# Designing a minibinder for a Kordiimonadaceae muconolactone isomerase domain

The starting design is a 74-residue minibinder that lays its first helix and last strand against a muconolactone isomerase domain-containing protein from a Kordiimonadaceae bacterium. All structures and outcomes here are computed predictions, and real binding may differ.

Target: MKKLLLTTLLFAFATTQVFAQAPSQELPTTNILVTVMFKPEARELENFGEMMQNEVRDTVKLYLAGMISQWYFRGDGGGVVFVLNAKSVEEAKTAIHTLPFASRDLIIDEYIPLSPMAPLGMLIAPPM

Starting design: MSRKAAEALLAFLDGEEFDDFTLRLVRETIDDDGNTVKDYEVVDKDNGKVELFVRRIYSPDGKLLDFFFYEPPQ

In silico complex, binder last:
Amino acid sequence: MKKLLLTTLLFAFATTQVFAQAPSQELPTTNILVTVMFKPEARELENFGEMMQNEVRDTVKLYLAGMISQWYFRGDGGGVVFVLNAKSVEEAKTAIHTLPFASRDLIIDEYIPLSPMAPLGMLIAPPM
Amino acid sequence: MSRKAAEALLAFLDGEEFDDFTLRLVRETIDDDGNTVKDYEVVDKDNGKVELFVRRIYSPDGKLLDFFFYEPPQ
Repeated sequence: MKKLLLTTLLFAFATTQVFAQAPSQELPTTNILVTVMFKPEARELENFGEMMQNEVRDTVKLYLAGMISQWYFRGDGGGVVFVLNAKSVEEAKTAIHTLPFASRDLIIDEYIPLSPMAPLGMLIAPPM
Repeated sequence: MSRKAAEALLAFLDGEEFDDFTLRLVRETIDDDGNTVKDYEVVDKDNGKVELFVRRIYSPDGKLLDFFFYEPPQ
């Protein structure tokens, strides 16, 4: 009988990347992909269960109000993923940080701005 | 998550029966640590479907330690 030992590698690549290879165009941001996981100290709170219930309540309200369009647990156990109807990382972060754990600095969150998939003709258009 | 399950979850969290849902405690057990585990179903009154499963875990002194939910598979 084999036991799978799950080793979580907690590395954030602090590399500065530049995707500024298309200076003539700027894609509109229509959604934000957000990843969230709890910091280790969050589960040490005496009131963790109550905060979790409040967290879920407030998250459901954001979903029903249309701010969250999709909401998932990560299949790898790394936390949750949201797709927000937000037009900027700042707007998305403001919404997420209304939630109990985020407002107390108890989460690790990342934001990726999304644009609609461009018509495939743009992807195969001749170079200018 | 479906909108129906999200509405069921909010109904459960507010602790009230709504016109649309029945909240049923379906199991209550004591775990190995002495915590009380309560399992609930949130049922659509119109069609009898279980829209949501919920679990609450309480310490022996009644403190809410944890809370889980999931939408049943179709």

Binder L9, L13, F67 and F69 gather around target V56, while A6 and L10 lie farther along the same target helix. Salt bridges join binder D14, K63 and D66 to target R57, E46 and R43, respectively.

## 1. What does L13Y/F67M do?

Both original side chains rest on target Q53 and V56, and L13 also meets R57. The candidate ranks far lower than the start, with no reliable placement on the target. Tyrosine may crowd the site, or flexible methionine may poorly replace the ring.

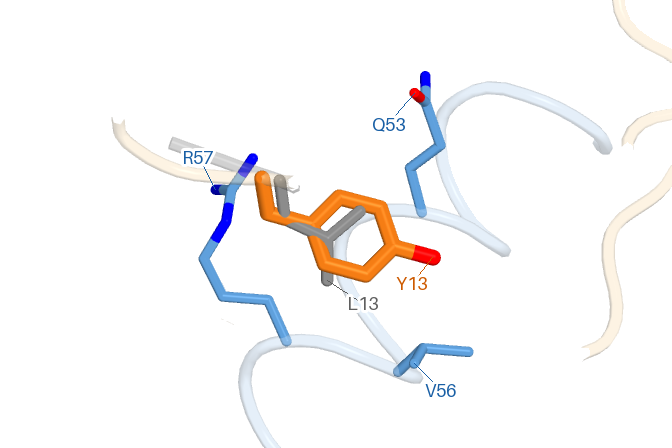
L13Y beside target Q53, V56 and R57, with the old side chain gray, the new orange and the target blue. Here and below, any dashes link polar atoms that lie close in one sampled model; only those that persist from model to model count as bonds in the text.

## 2. How does R3W/L13Y/F69G fare?

Binder R3 touches target L64, L13 lies against Q53, V56 and R57, and F69 covers V56 and W71. Predicted binding is much weaker, and the pose is uncertain. Glycine removes an entire hydrophobic side chain, though the recurring tyrosine is also suspect.

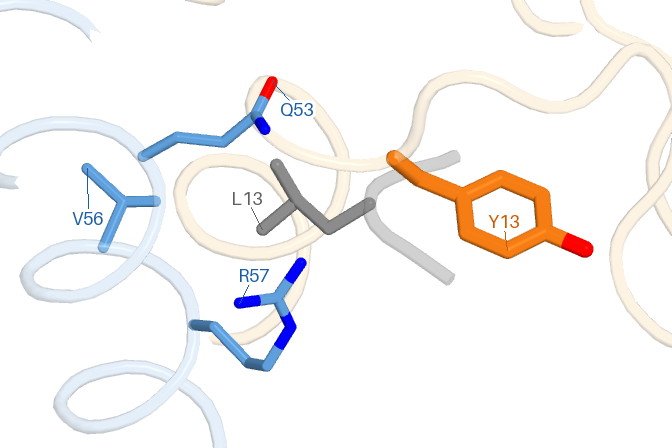
L13Y overlaid on the earlier pose, near target Q53, V56 and R57.

## 3. What follows from L9F/L10M/L13G?

In the binder's helix, L9 contacts target V56 and V60, L10 meets K61, and L13 spans Q53, V56 and R57. The calculation strongly disfavors the candidate. F9 and M10 both reach R57, but G13 only grazes it, suggesting that larger neighbors cannot replace the lost side chain.

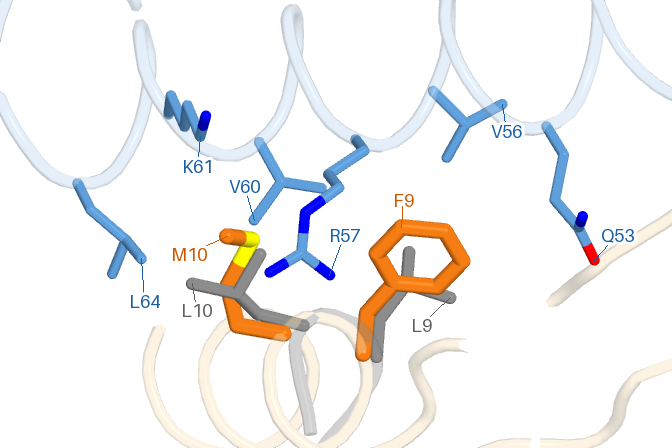
L10M and L9F among target Q53, V56, R57, V60, K61 and L64.

## 4. What is the effect of D14E/D46E?

Binder D14 pairs with target R57, while binder D46 has no lasting target contact. This candidate scores above the start and becomes the working design. E14 bridges to both R57 and K61, probably through its longer reach, and L10 gains contact with V60. Binder E46 stays off the interface, although a contribution cannot be excluded.

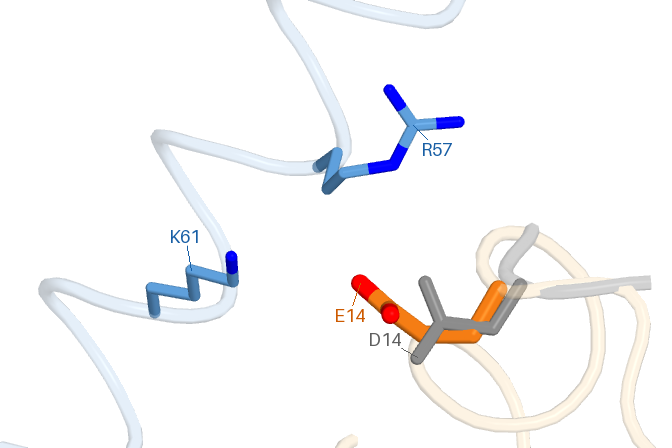
D14E beside target R57 and K61.

## 5. Where does S2F/R56L/D66N rank?

Binder S2 brushes target Y63, R56 hydrogen-bonds to Q53, and D66 now only skims F48 and G49. It ranks far below the working design, without a dependable pose. Leucine cannot make arginine's side-chain hydrogen bond, and asparagine removes a charge; either could matter.

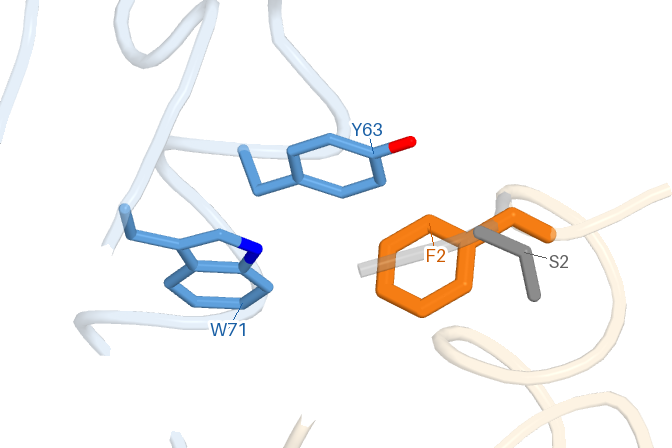
S2F near target Y63 and W71.

## 6. What happens with L9H/L13V/E14P?

Binder L9 now touches target V56, V60 and W71, L13 meets Q53, V56 and R57, and E14 pairs with R57 and K61. The combination is predicted to be very damaging, leaving the placement unresolved. Histidine brings polarity to a hydrophobic patch, and proline removes the acid and may distort the helix.

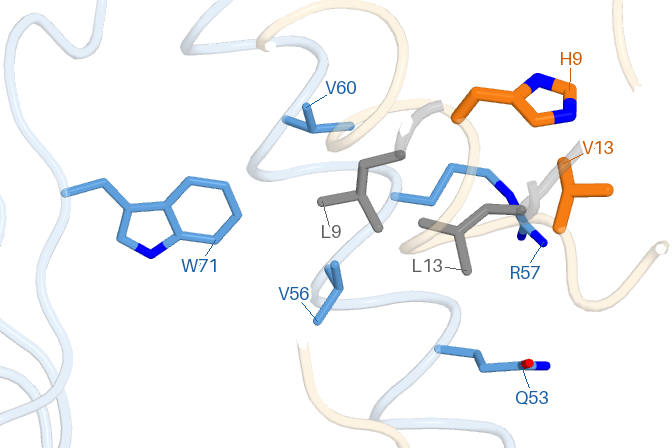
L9H and L13V overlaid on the earlier pose, with target Q53, V56, R57, V60 and W71.

## 7. How does L13R/F69V compare?

Binder L13 sits against target Q53, V56 and R57, and F69 against V56 and W71. The candidate scores far below the working design. R13 lands near the like-charged R57, E14 loses its salt bridges, and V69 merely brushes target F73. Repulsion and lost packing are both plausible causes.

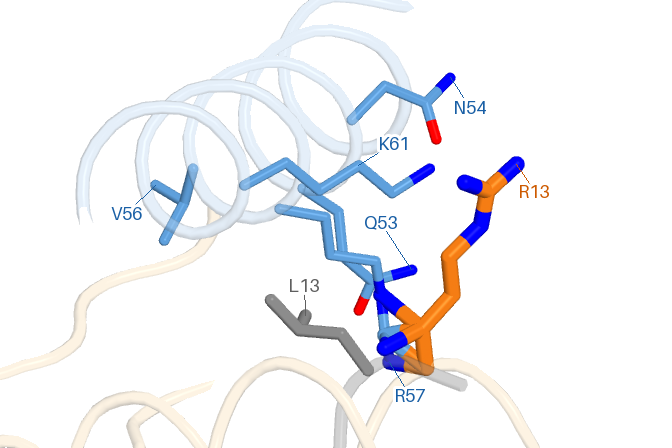
L13R near target Q53, V56, R57 and K61.

## 8. What comes of E7V/L9I/E14R?

Binder E7 grazes target L64, L9 contacts V56, V60 and W71, and E14 pairs with R57 and K61. Predicted binding is far weaker, and no trustworthy pose emerges. Reversing the charge beside basic target residues is a likely cause.

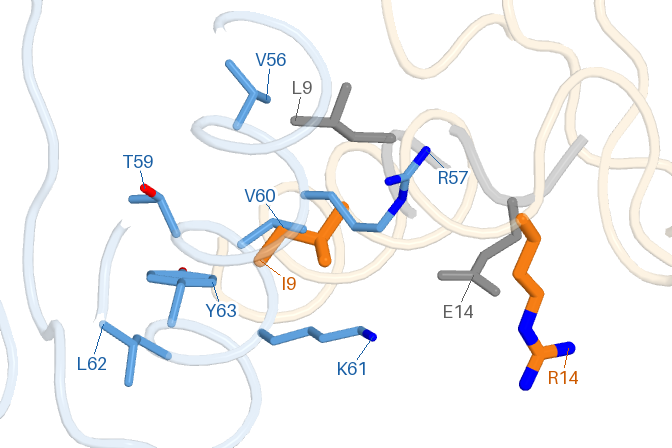
L9I and E14R overlaid on the earlier pose, near target V56, R57, V60 and K61.

## 9. What does L9V/L13P/F69L change?

All three original residues contact target V56, with L9 and F69 also reaching W71. The candidate ranks much lower and cannot be placed with confidence. Smaller side chains probably loosen the hydrophobic cluster, and proline may disrupt the helix.

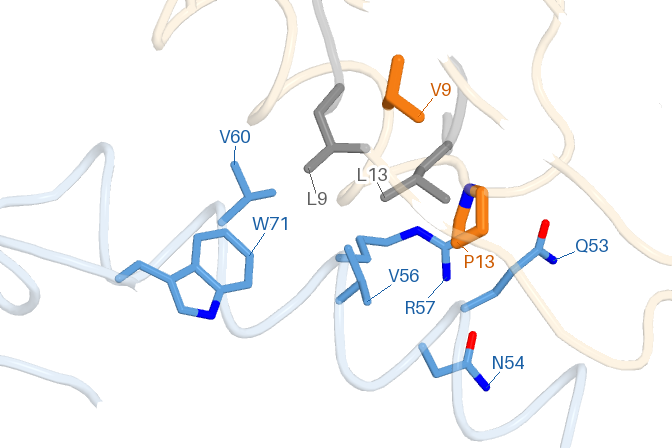
L13P and L9V overlaid on the earlier pose, near target Q53, V56, R57, V60 and W71.

## 10. How is R3N/L9Y/L13I judged?

Binder R3 hydrogen-bonds to the backbone of target L64, while L9 and L13 flank V56. The calculation disfavors this combination heavily. N3 bonds to Y63 instead, Y9 leaves W71 and bonds to the Q53 backbone, I13 misses V56, and E14 loses R57. The bulky tyrosine may be displacing its neighbors.

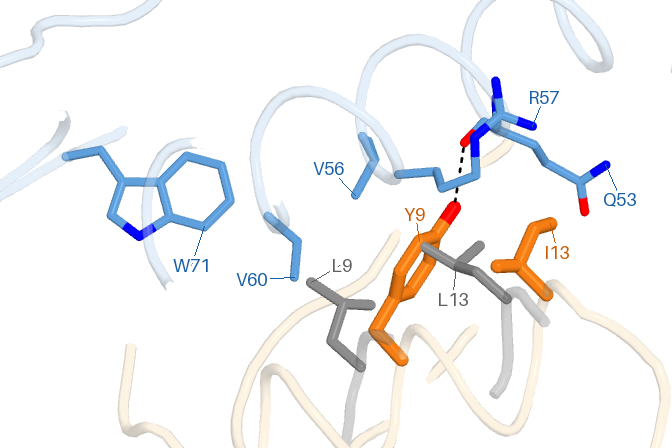
L9Y and L13I with target Q53, V56, R57, V60 and W71.

## 11. What results from E14W/K63N?

Binder E14 forms salt bridges with target R57 and K61, and binder K63 with target E46. The candidate scores far below the working design, and its pose is unreliable. Neutral replacements give up charge pairing at both ends of the site, which may explain the drop.

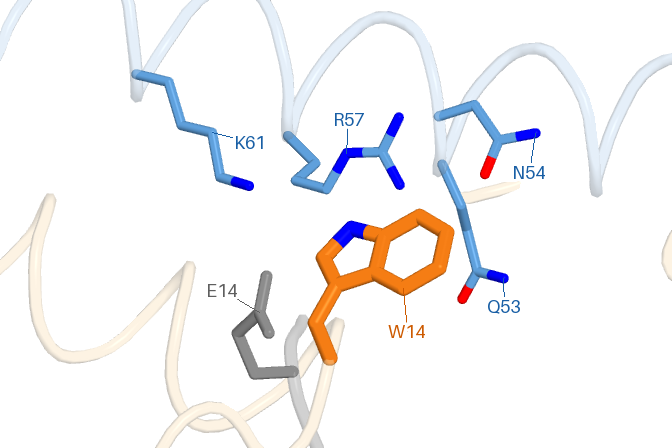
E14W near target Q53, N54, R57 and K61.

## 12. How does M1L/L9I/F67D perform?

Binder M1 contacts target Y63 and W71, L9 meets V56, V60 and W71, and F67 rests on Q53 and V56. These substitutions are predicted to be highly damaging. L1 preserves methionine's contacts, but I9 keeps only V60, D67 hardly reaches Q53, and binder R56 loses its bond to Q53. Uncovering target V56 probably accounts for much of the loss.

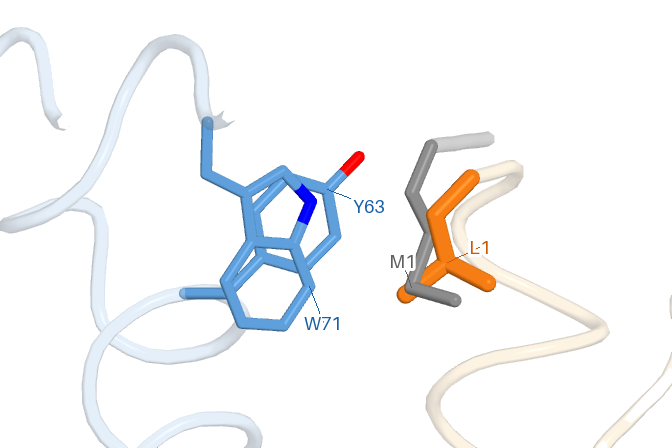
M1L beside target Y63 and W71.

## 13. What about E7K/L13I/L52I?

Binder E7 skims target L64, L13 touches Q53, V56 and R57, and L52 has no persistent target contact. The candidate ranks higher and becomes the working design.

K7 lies against target L64, probably using its long hydrocarbon stem, while I52 remains off the interface. I13 retains leucine's packing partners, suggesting that isoleucine was not the main problem in candidate 10. However, the backbone bond from position 13 to R57 disappears, as do E14's bridge to R57 and some L10 packing, so the contacts do not fully explain the gain.

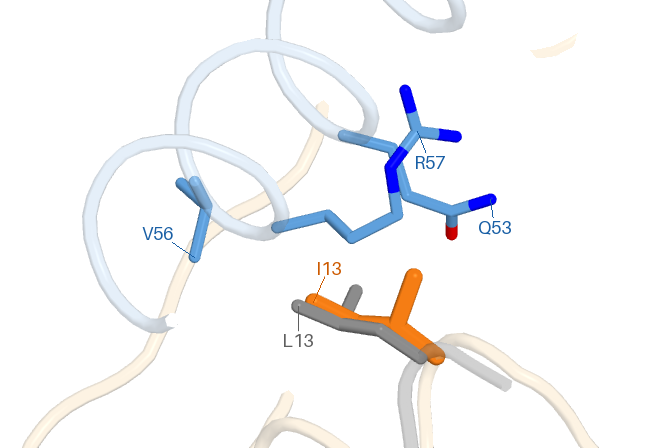
L13I against target Q53, V56 and R57.

## 14. Where does K7I/L9E stand?

Binder K7 rests on target L64, and L9 on V56 and V60. Predicted binding is much weaker than for the working design, with no clear pose. Burying an acid against valines is probably costly.

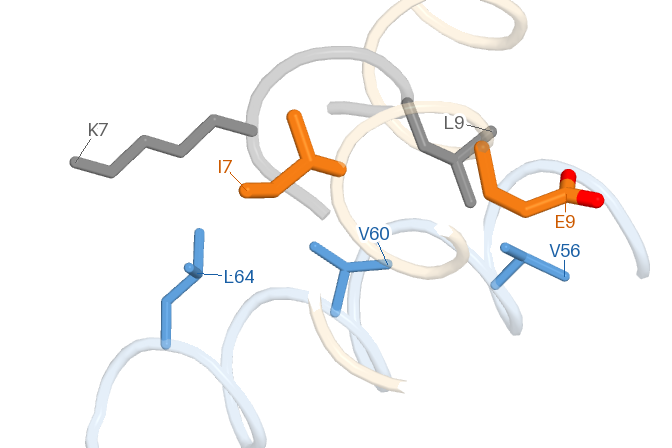
L9E and K7I near target V56, V60 and L64.

## 15. What does A6K/L9F/L64I bring?

Binder A6 sits against target Y63 and L64, and L9 against V56 and V60. Binder L64 contacts Q53 and hydrogen-bonds backbone to backbone with G49. The candidate ranks far lower, and its placement is doubtful. Lysine and phenylalanine may overfill spaces suited to smaller residues.

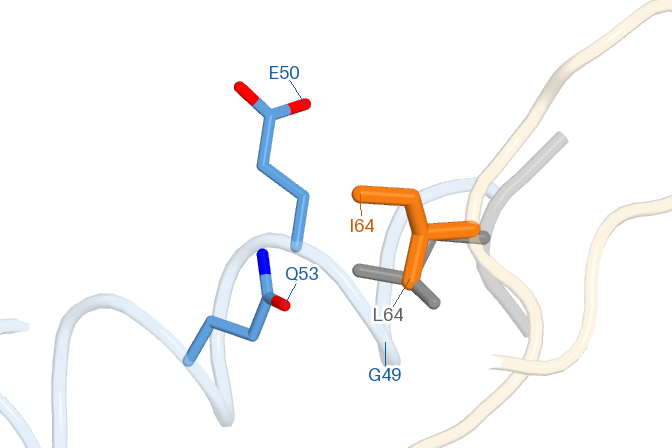
Binder L64I beside target G49, E50 and Q53.

## 16. What is predicted for L10R/E14M?

Binder L10 leans on target K61, and E14 forms a salt bridge with it. The calculation strongly disfavors the pair and finds no convincing pose. Adding a positive charge while removing the acid probably repels this basic stretch of the target.

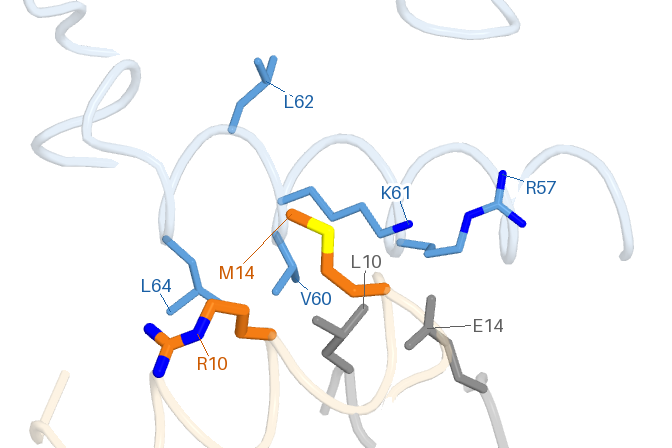
L10R and E14M overlaid on the earlier pose, near target R57, V60, K61 and L64.

## What does this target want from a binder?

The best design is candidate 13, which carries E7K/L13I/D14E/D46E/L52I. It ranks far above the start, and its interface is predicted with confidence.

Final design: MSRKAAKALLAFIEGEEFDDFTLRLVRETIDDDGNTVKDYEVVDKENGKVEIFVRRIYSPDGKLLDFFFYEPPQ

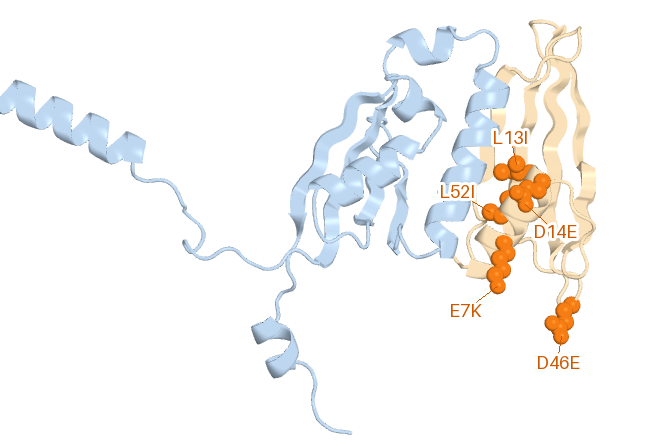
The final complex, with the target pale blue, the binder pale orange and side chains changed from the start as orange spheres.

Because every candidate combines substitutions, individual preferences are inferences. The predictions favor hydrophobic cover over target V56, V60 and W71: leucine at binder position 9, isoleucine or leucine at 13, and phenylalanine at 67 and 69. Small A6 and the long K7 and R3 suit the region around target L64.

Around this core, the favored design keeps L10 and acidic E14 beside target K61, R56 bonded to target Q53, and D66 paired with target R43. Binder K63 meets target E46, and the backbones of binder L64 and L65 bond to target G49.

The predictions argue against proline or glycine in the contact helix, charged or aromatic replacements at 9 and 13, smaller side chains at 67 and 69, and positive charges facing target R57 and K61.